# Reading the interface of a two-helix minibinder

The starting design is a 67-residue minibinder that lays two helices against an RNA polymerase sigma-70 region 4 domain-containing protein.

Target sequence: MLDTFTLYNDLCVEIEIIKEQLNLTERELEYWFGVKMHDWNRDGIPLGAKGVAKFGVLPALEQAEIKITSINKLRGRLEELEASKEKMETLMRSYEGVPKKIAYMRFVEGKSLKTIAEELKYSYDYVRELMSKMKKVM

Starting binder sequence: SVAEEVKASIRALRGIAIALQESGLDTPEAQAAILSALRTLLPILVDAWEEEDRRRRRRRRGGRHHQ

In silico complex, binder last:
Amino acid sequence: MLDTFTLYNDLCVEIEIIKEQLNLTERELEYWFGVKMHDWNRDGIPLGAKGVAKFGVLPALEQAEIKITSINKLRGRLEELEASKEKMETLMRSYEGVPKKIAYMRFVEGKSLKTIAEELKYSYDYVRELMSKMKKVM
Amino acid sequence: SVAEEVKASIRALRGIAIALQESGLDTPEAQAAILSALRTLLPILVDAWEEEDRRRRRRRRGGRHHQ
């Protein structure tokens, strides 16, 4: 049970890493053409984009192909990871019993033990003890 | 897919640019034409990515807000 929540947290970290890699790769593509991604739906890309102006047309075409390929791979992996996250959330939402509900509130919803205790109308010490017992059973 | 079609077109433009360079015909006018072609392709790709993002958000929400 806690191994599933640990894997969920690891998955969330990987998703954030992939999102940052995607953003950086999009910025690199924008460097070559001198426009923001949203601006590409307007009248043309400026002819003097920094990458093209500095290195020429052939390197710009090569970088465009490389970056587009990388963006597509990152987008595909992000979709896979987000689908896996949703499947794990659905499974964990089906867990029964108070200890499993506390684990869901802690690891999926990100609530503090104090908040969990307040919402479930338990003492903080009781919630803390249940969390401690779940760590031993892992 | 649109992304694969755009990549193939960019690859073709690269091949043309190489051929022009090797034959000494990579004039400023030829370079500008190649850049113009690239500029028509990139918005198509961005639009495809944005539509994919909108579709993905709809799947996660389950379409509950279509009333």

Every structure and binding outcome here is a computational prediction, not a measurement.

Binder helix 1 lies along the target's L58, L61, E65 and I68. Helix 2 crosses a hydrophobic patch that includes the target's V57, F33, W40 and M37, then forms salt bridges with its R75, E79, E82 and E86.

Each mutant is built from and compared with the reference, the best design so far. Mutated residues belong to the binder, and their contact partners to the target.

## 1. R11N+Q31P+R39W+W49N

Binder R11 pairs with E65, Q31 touches V57, R39 touches P46, and W49 nestles among M37, I68, I71 and R75, hydrogen-bonding to N72. Do these mutations reduce affinity?

Yes, predicted affinity falls sharply, and no reliable binding mode emerges. Losing the large indole and putting proline in a helix are both plausible causes.

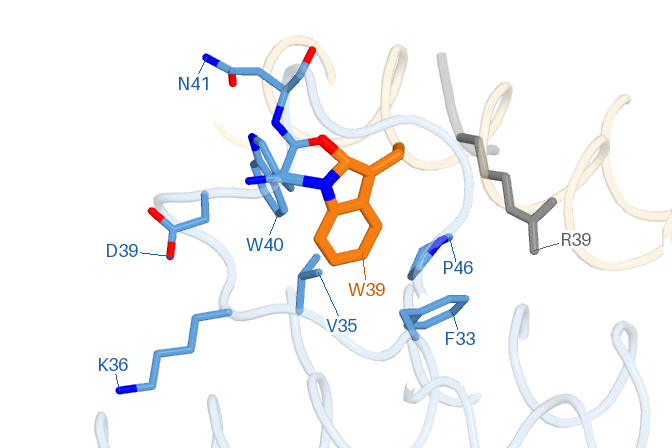
R39W near target F33, W40 and P46, with the old side chain gray, the new one orange and target residues blue. Dashes in these pictures mark polar contacts in a single prediction; the description keeps to bonds found in a majority of the models.

## 2. L42P+L45A

In helix 2, L42 rests against F33 and W40, and L45 against I68. Does this mutant bind less or more avidly than the reference?

Far less avidly, the prediction says, with no dependable placement. Proline probably distorts the helix, while alanine removes hydrophobic bulk.

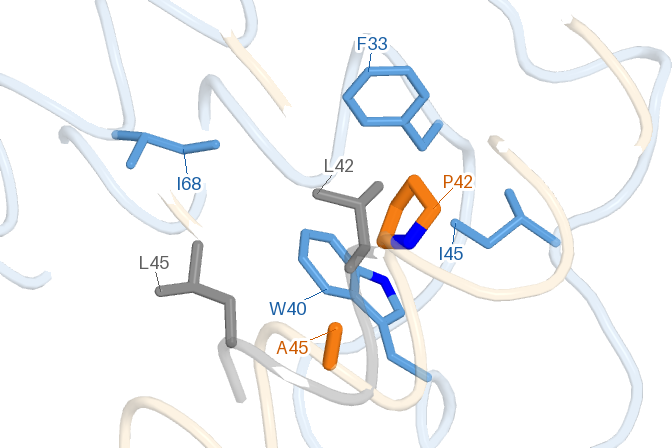
L42P+L45A laid onto the earlier design's pose, beside target F33, W40 and I68.

## 3. L38M+L42W+E52Y+R56Q

Binder L38 contacts F33 and L61, and L42 contacts F33 and W40. E52 pairs with R75, which R56 also approaches. Is this mutant an improvement?

No, it is a predicted regression, and its position is uncertain. Tryptophan may crowd the hydrophobic patch, and tyrosine cannot keep the salt bridge.

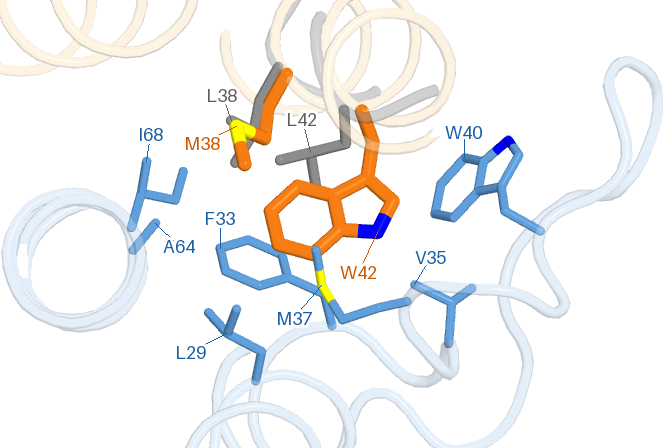
L42W and L38M among target F33, M37 and W40.

## 4. R14V+R39K+L45M+E52K

R14 in helix 1 grazes L58, L61, E62 and E65. In helix 2, R39 meets P46, L45 meets I68 and E52 pairs with R75. Does affinity drop?

Yes, computed affinity drops steeply, leaving no trustworthy pose. One suspect is K52, which brings positive charge toward the target's R75.

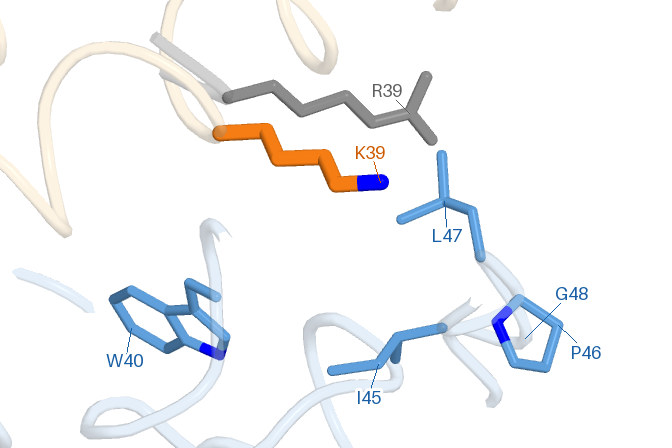
R39K near target W40, I45, P46 and L47.

## 5. K7F+L45S+E52W+R59E

Binder K7 touches I68 and hydrogen-bonds to T69, and L45 also touches I68. E52 and R59 pair with R75 and E79, respectively. Is binding less or more avid?

Much less avid in the model, which finds no convincing arrangement. Giving up both salt bridges and placing polar serine at a hydrophobic contact could each contribute.

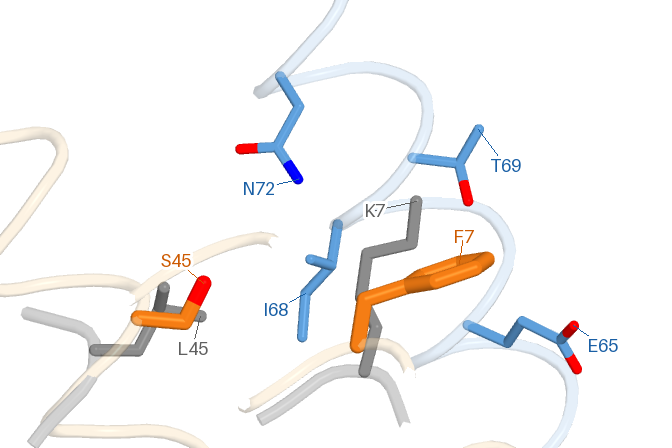
K7F and L45S near target E65, I68, T69 and N72.

## 6. I10K+R14Y

In helix 1, I10 leans on L61, while R14 skims L58, L61, E62 and E65. Does this pair improve binding?

No, a large regression is predicted, without a settled pose. Lysine may put charge against the target's L61, while tyrosine removes it near the glutamates.

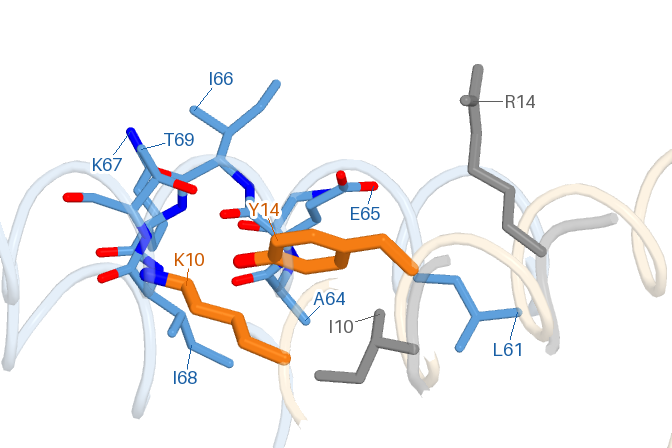
R14Y and I10K laid onto the earlier design's pose, near target L61, A64 and E65.

## 7. R14K+E50N

Binder R14 makes only glancing contact with L58, L61, E62 and E65, and E50 brushes H38. Do these mutations reduce affinity?

No, predicted affinity increases, and this mutant becomes the reference. K14 lies against L58, L61 and E62 and forms a salt bridge with E65. N50 stays marginal, and binder P43 loses W40. Lysine's fit is the likelier explanation, though neither mutation is tested alone.

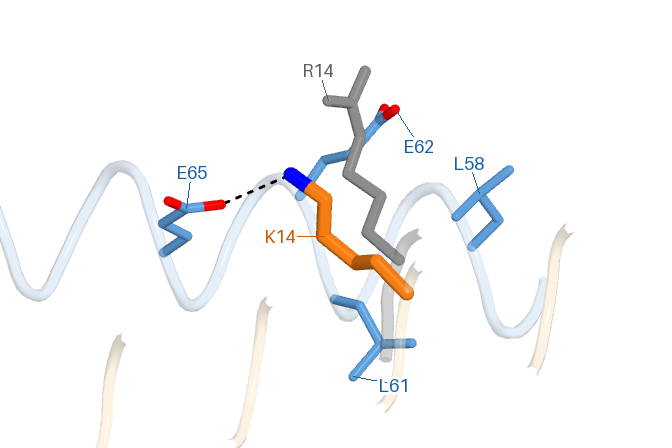
R14K beside target L58, L61, E62 and E65.

## 8. Q21L+W49M

Q21 in helix 1 just reaches L58. W49 in helix 2 sits among M37, I68, I71 and R75 and hydrogen-bonds to N72. Does this mutant bind less or more avidly?

Far less avidly by prediction, with no reliable placement. Methionine, like asparagine earlier, probably cannot replace the indole's broad surface and well-placed hydrogen bond.

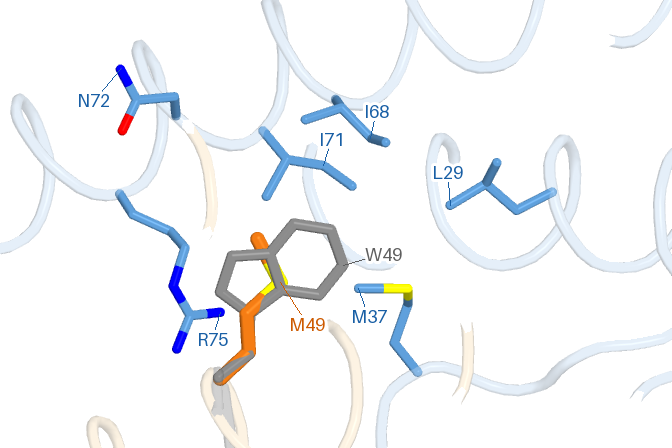
W49M among target M37, I68, I71, N72 and R75.

## 9. K14E+Q31N+L45V+R57D

Binder K14 pairs with E65, Q31 touches V57 and L45 touches I68, while R57 has no stable partner. Is this an improvement?

No, modelled binding is much poorer and the pose is unresolved. Glutamate at position 14 is probably repelled by the target's E62 and E65.

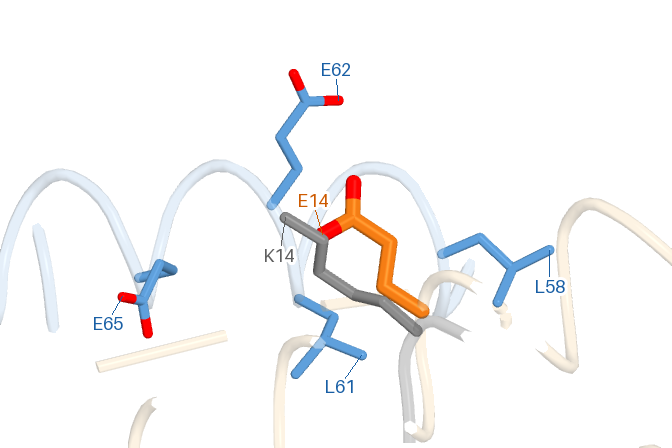
K14E near target L58, L61, E62 and E65.

## 10. K7V+R11H+T40V+N50T

In helix 1, K7 contacts I68 and R11 forms a salt bridge with E65. In helix 2, T40 has no lasting contact, and N50 grazes M37 and H38. Does affinity decrease?

No, computed affinity rises, and all four mutations enter the reference. V7 keeps I68 and H11 hydrogen-bonds to E65, while V40 and T50 make no steady contacts. Binder I10 gains A64 and E65 and R39 gains I45, although V46 loses M37. Shorter side chains may let helix 1 settle more snugly.

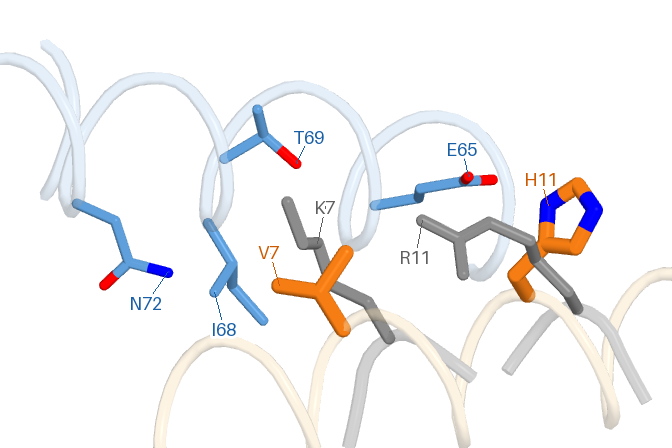
K7V and R11H near target E65, I68 and T69.

## 11. I34V+R39H

In helix 2, I34 spans V57 and L61, and R39 lies along the target's loop residues I45 and L47. Is binding less or more avid?

Less avid, according to the model. V34 keeps only V57, and H39 scarcely reaches I45. Both replacements appear too short to maintain the packing.

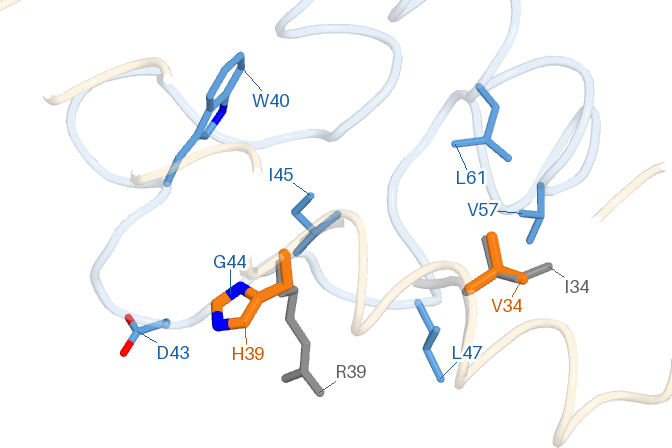
R39H and I34V near target I45, L47, V57 and L61.

## 12. Q31N+R61G

Binder Q31 touches V57, while R61, late in helix 2, has no regular partner. Does this mutant bind better?

No, it is a predicted regression. N31 still touches V57 and G61 remains uninvolved, so the contacts do not explain the result. Both replacements favor helices less, which might matter.

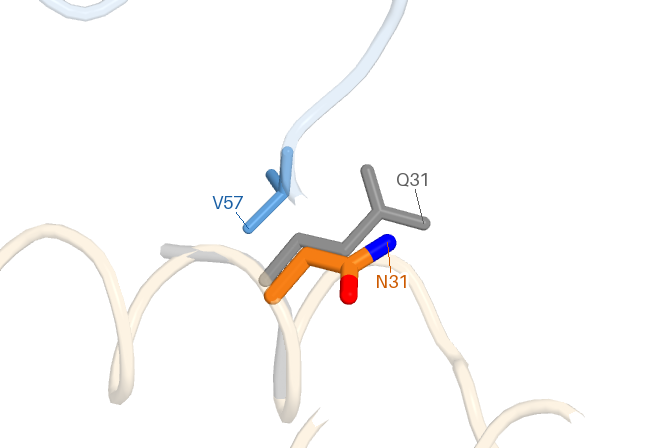
Q31N beside target V57.

## 13. K14R+P43K+D53R+R56F

Binder K14 touches L58 and E62 and pairs with E65. P43 meets N41, D53 pairs with R75, and R56 rests on E79 near R75. Do these mutations reduce affinity?

Yes, predicted affinity decreases greatly. R14 bridges both E62 and E65, but K43, R53 and F56 make only faint contacts. Binder W49 loses its hydrogen bond to N72, and R59 its salt bridge with E79. Reversing the charge opposite R75 may loosen this end of helix 2.

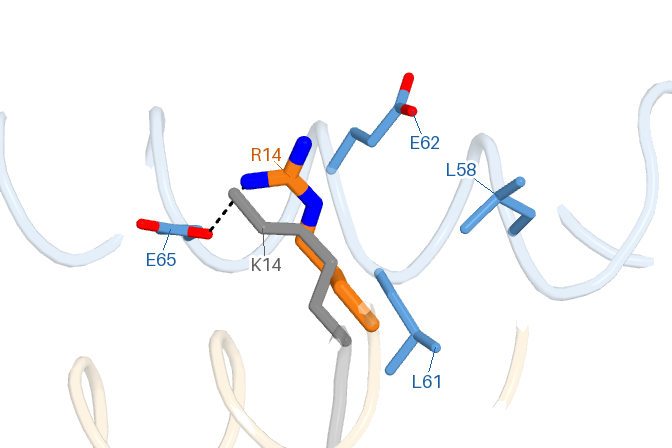
K14R among target L58, L61, E62 and E65.

## 14. P43K+L45F+D53E+R56E

Along helix 2, P43 touches N41, L45 touches I68, D53 pairs with R75, and R56 lies against E79. Does this mutant bind less or more avidly?

Less avidly in the prediction. F45 adds M37 and I71, but binder W49 loses I68 and both hydrogen bonds, perhaps displaced by the new ring. K43 loses contact, and E53 and E56 sit unfavorably near the target's E26 and E79.

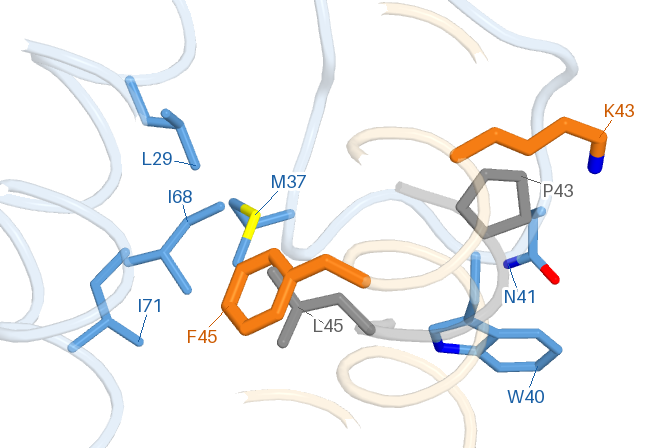
L45F and P43K near target M37, N41, I68 and I71.

## 15. L42A+R56K

Binder L42 sits against W40 and L47, while R56 touches E79 close to the like-charged R75. Is this an improvement?

No, computed binding weakens. K56 gains a salt bridge with E82, but A42 trades L47 for I45, and binder I10 loses A64. The lost hydrophobic bulk may outweigh the new charge pair.

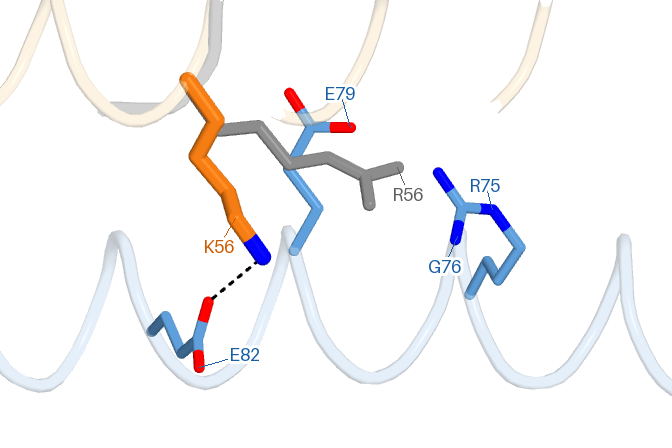
R56K near target R75, E79 and E82.

## 16. H11R+K14R+L45V+D53W

Binder H11 hydrogen-bonds to E65, which also pairs with K14. L45 touches I68, and D53 pairs with R75. Does affinity fall?

Yes, it is predicted to fall. Both arginines form salt bridges with E65 and V45 retains I68, but W53 only brushes R75. Losing that charge pair may be the cost, though undoing two earlier mutations could also contribute.

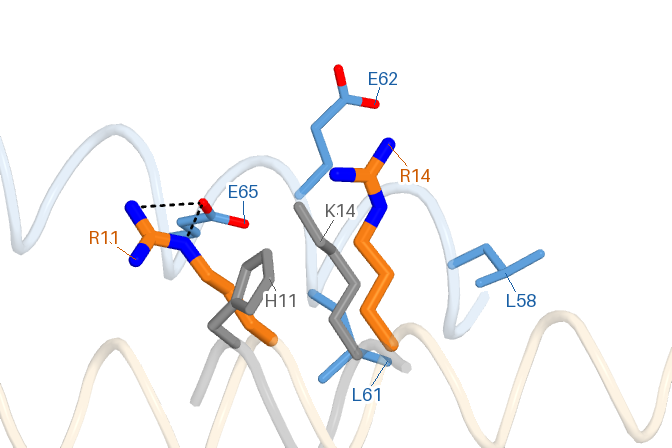
K14R and H11R near target L61, E62 and E65.

## 17. K14R+A17M+I18T+L42Y

In helix 1, K14 pairs with E65, A17 skims L58 and L61, and I18 rests on L58. L42 in helix 2 contacts W40 and L47. Is binding less or more avid?

Less avid, as modelled. R14 keeps the salt bridge, and M17 engages V57, L58 and L61. However, T18 nearly loses L58, and Y42 leaves its old partners to hydrogen-bond to the backbone of M37. Those hydrophobic losses may outweigh the gains.

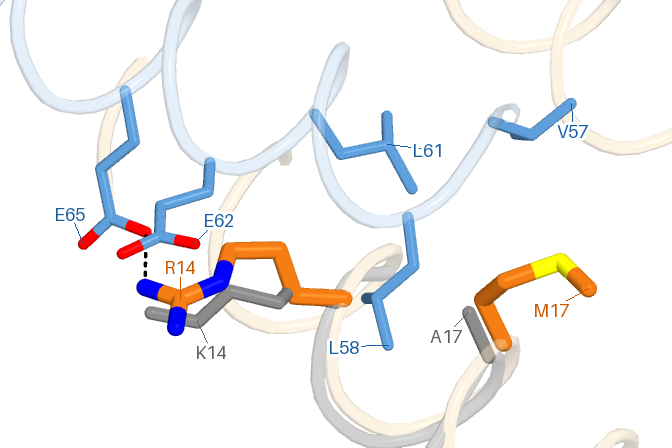
K14R and A17M near target V57, L58, L61 and E65.

## 18. L35K+E52V

In helix 2, L35 contacts V57 and E52 pairs with R75. Does this mutant improve binding?

No, a regression is predicted. K35 reaches L47 as well as V57, but V52 hardly meets R75, and binder R39 loses I45. Placing charge among hydrophobic residues and removing a salt bridge probably both hurt.

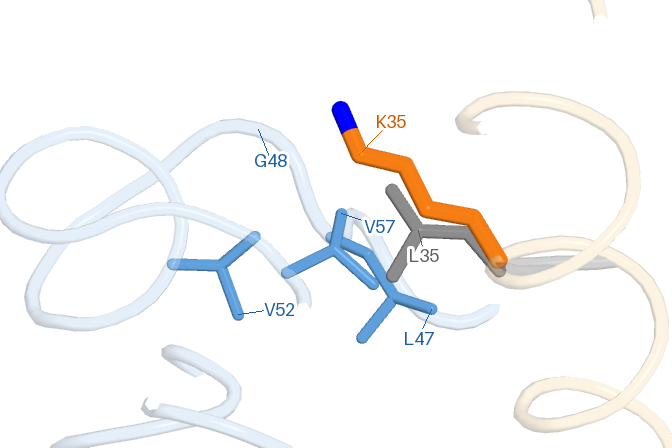
L35K near target L47, V52 and V57.

## What the target favors

The best design is mutant 10, which carries K7V+R11H+R14K+T40V+E50T relative to the start. It is predicted to bind far better than the starting design, through a confidently modelled interface.

Final binder sequence: SVAEEVVASIHALKGIAIALQESGLDTPEAQAAILSALRVLLPILVDAWTEEDRRRRRRRRGGRHHQ

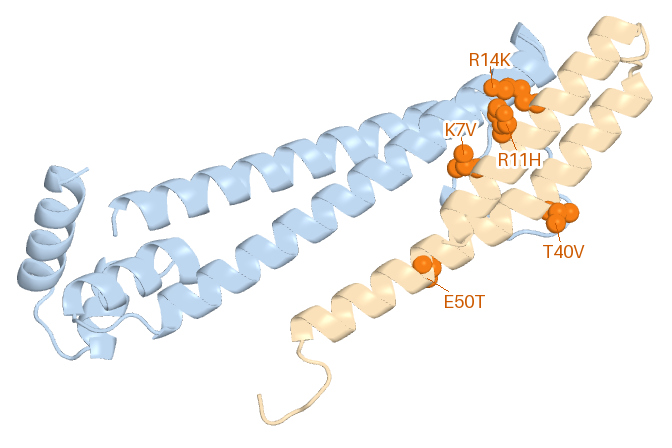
The final complex, with the target pale blue, the binder pale orange and side chains that differ from the start as orange spheres.

Because every mutant combines mutations, preferences at single positions are inferences. On binder helix 1, the predictions favor hydrophobic V7, I10, L13 and I18 along the target's I68, L61 and L58, with H11 and K14 engaging its E65.

On helix 2, they favor aliphatic I34, L35, L38, L42, L45 and V46 over the target's hydrophobic patch, and the long R39 along its loop. W49 appears to be an anchor, combining broad packing with a hydrogen bond to the target's N72. Beyond it, acidic E52 and D53 suit the target's R75, while basic R59 and R60 suit its E79, E82 and E86.

The predictions disfavor new prolines in helix 2, charged or undersized residues at hydrophobic contacts, aromatics at binder positions 42 and 45, replacing W49, and removing the acids opposite the target's R75. A contact gained at one position often comes with losses elsewhere, so the whole interface needs checking.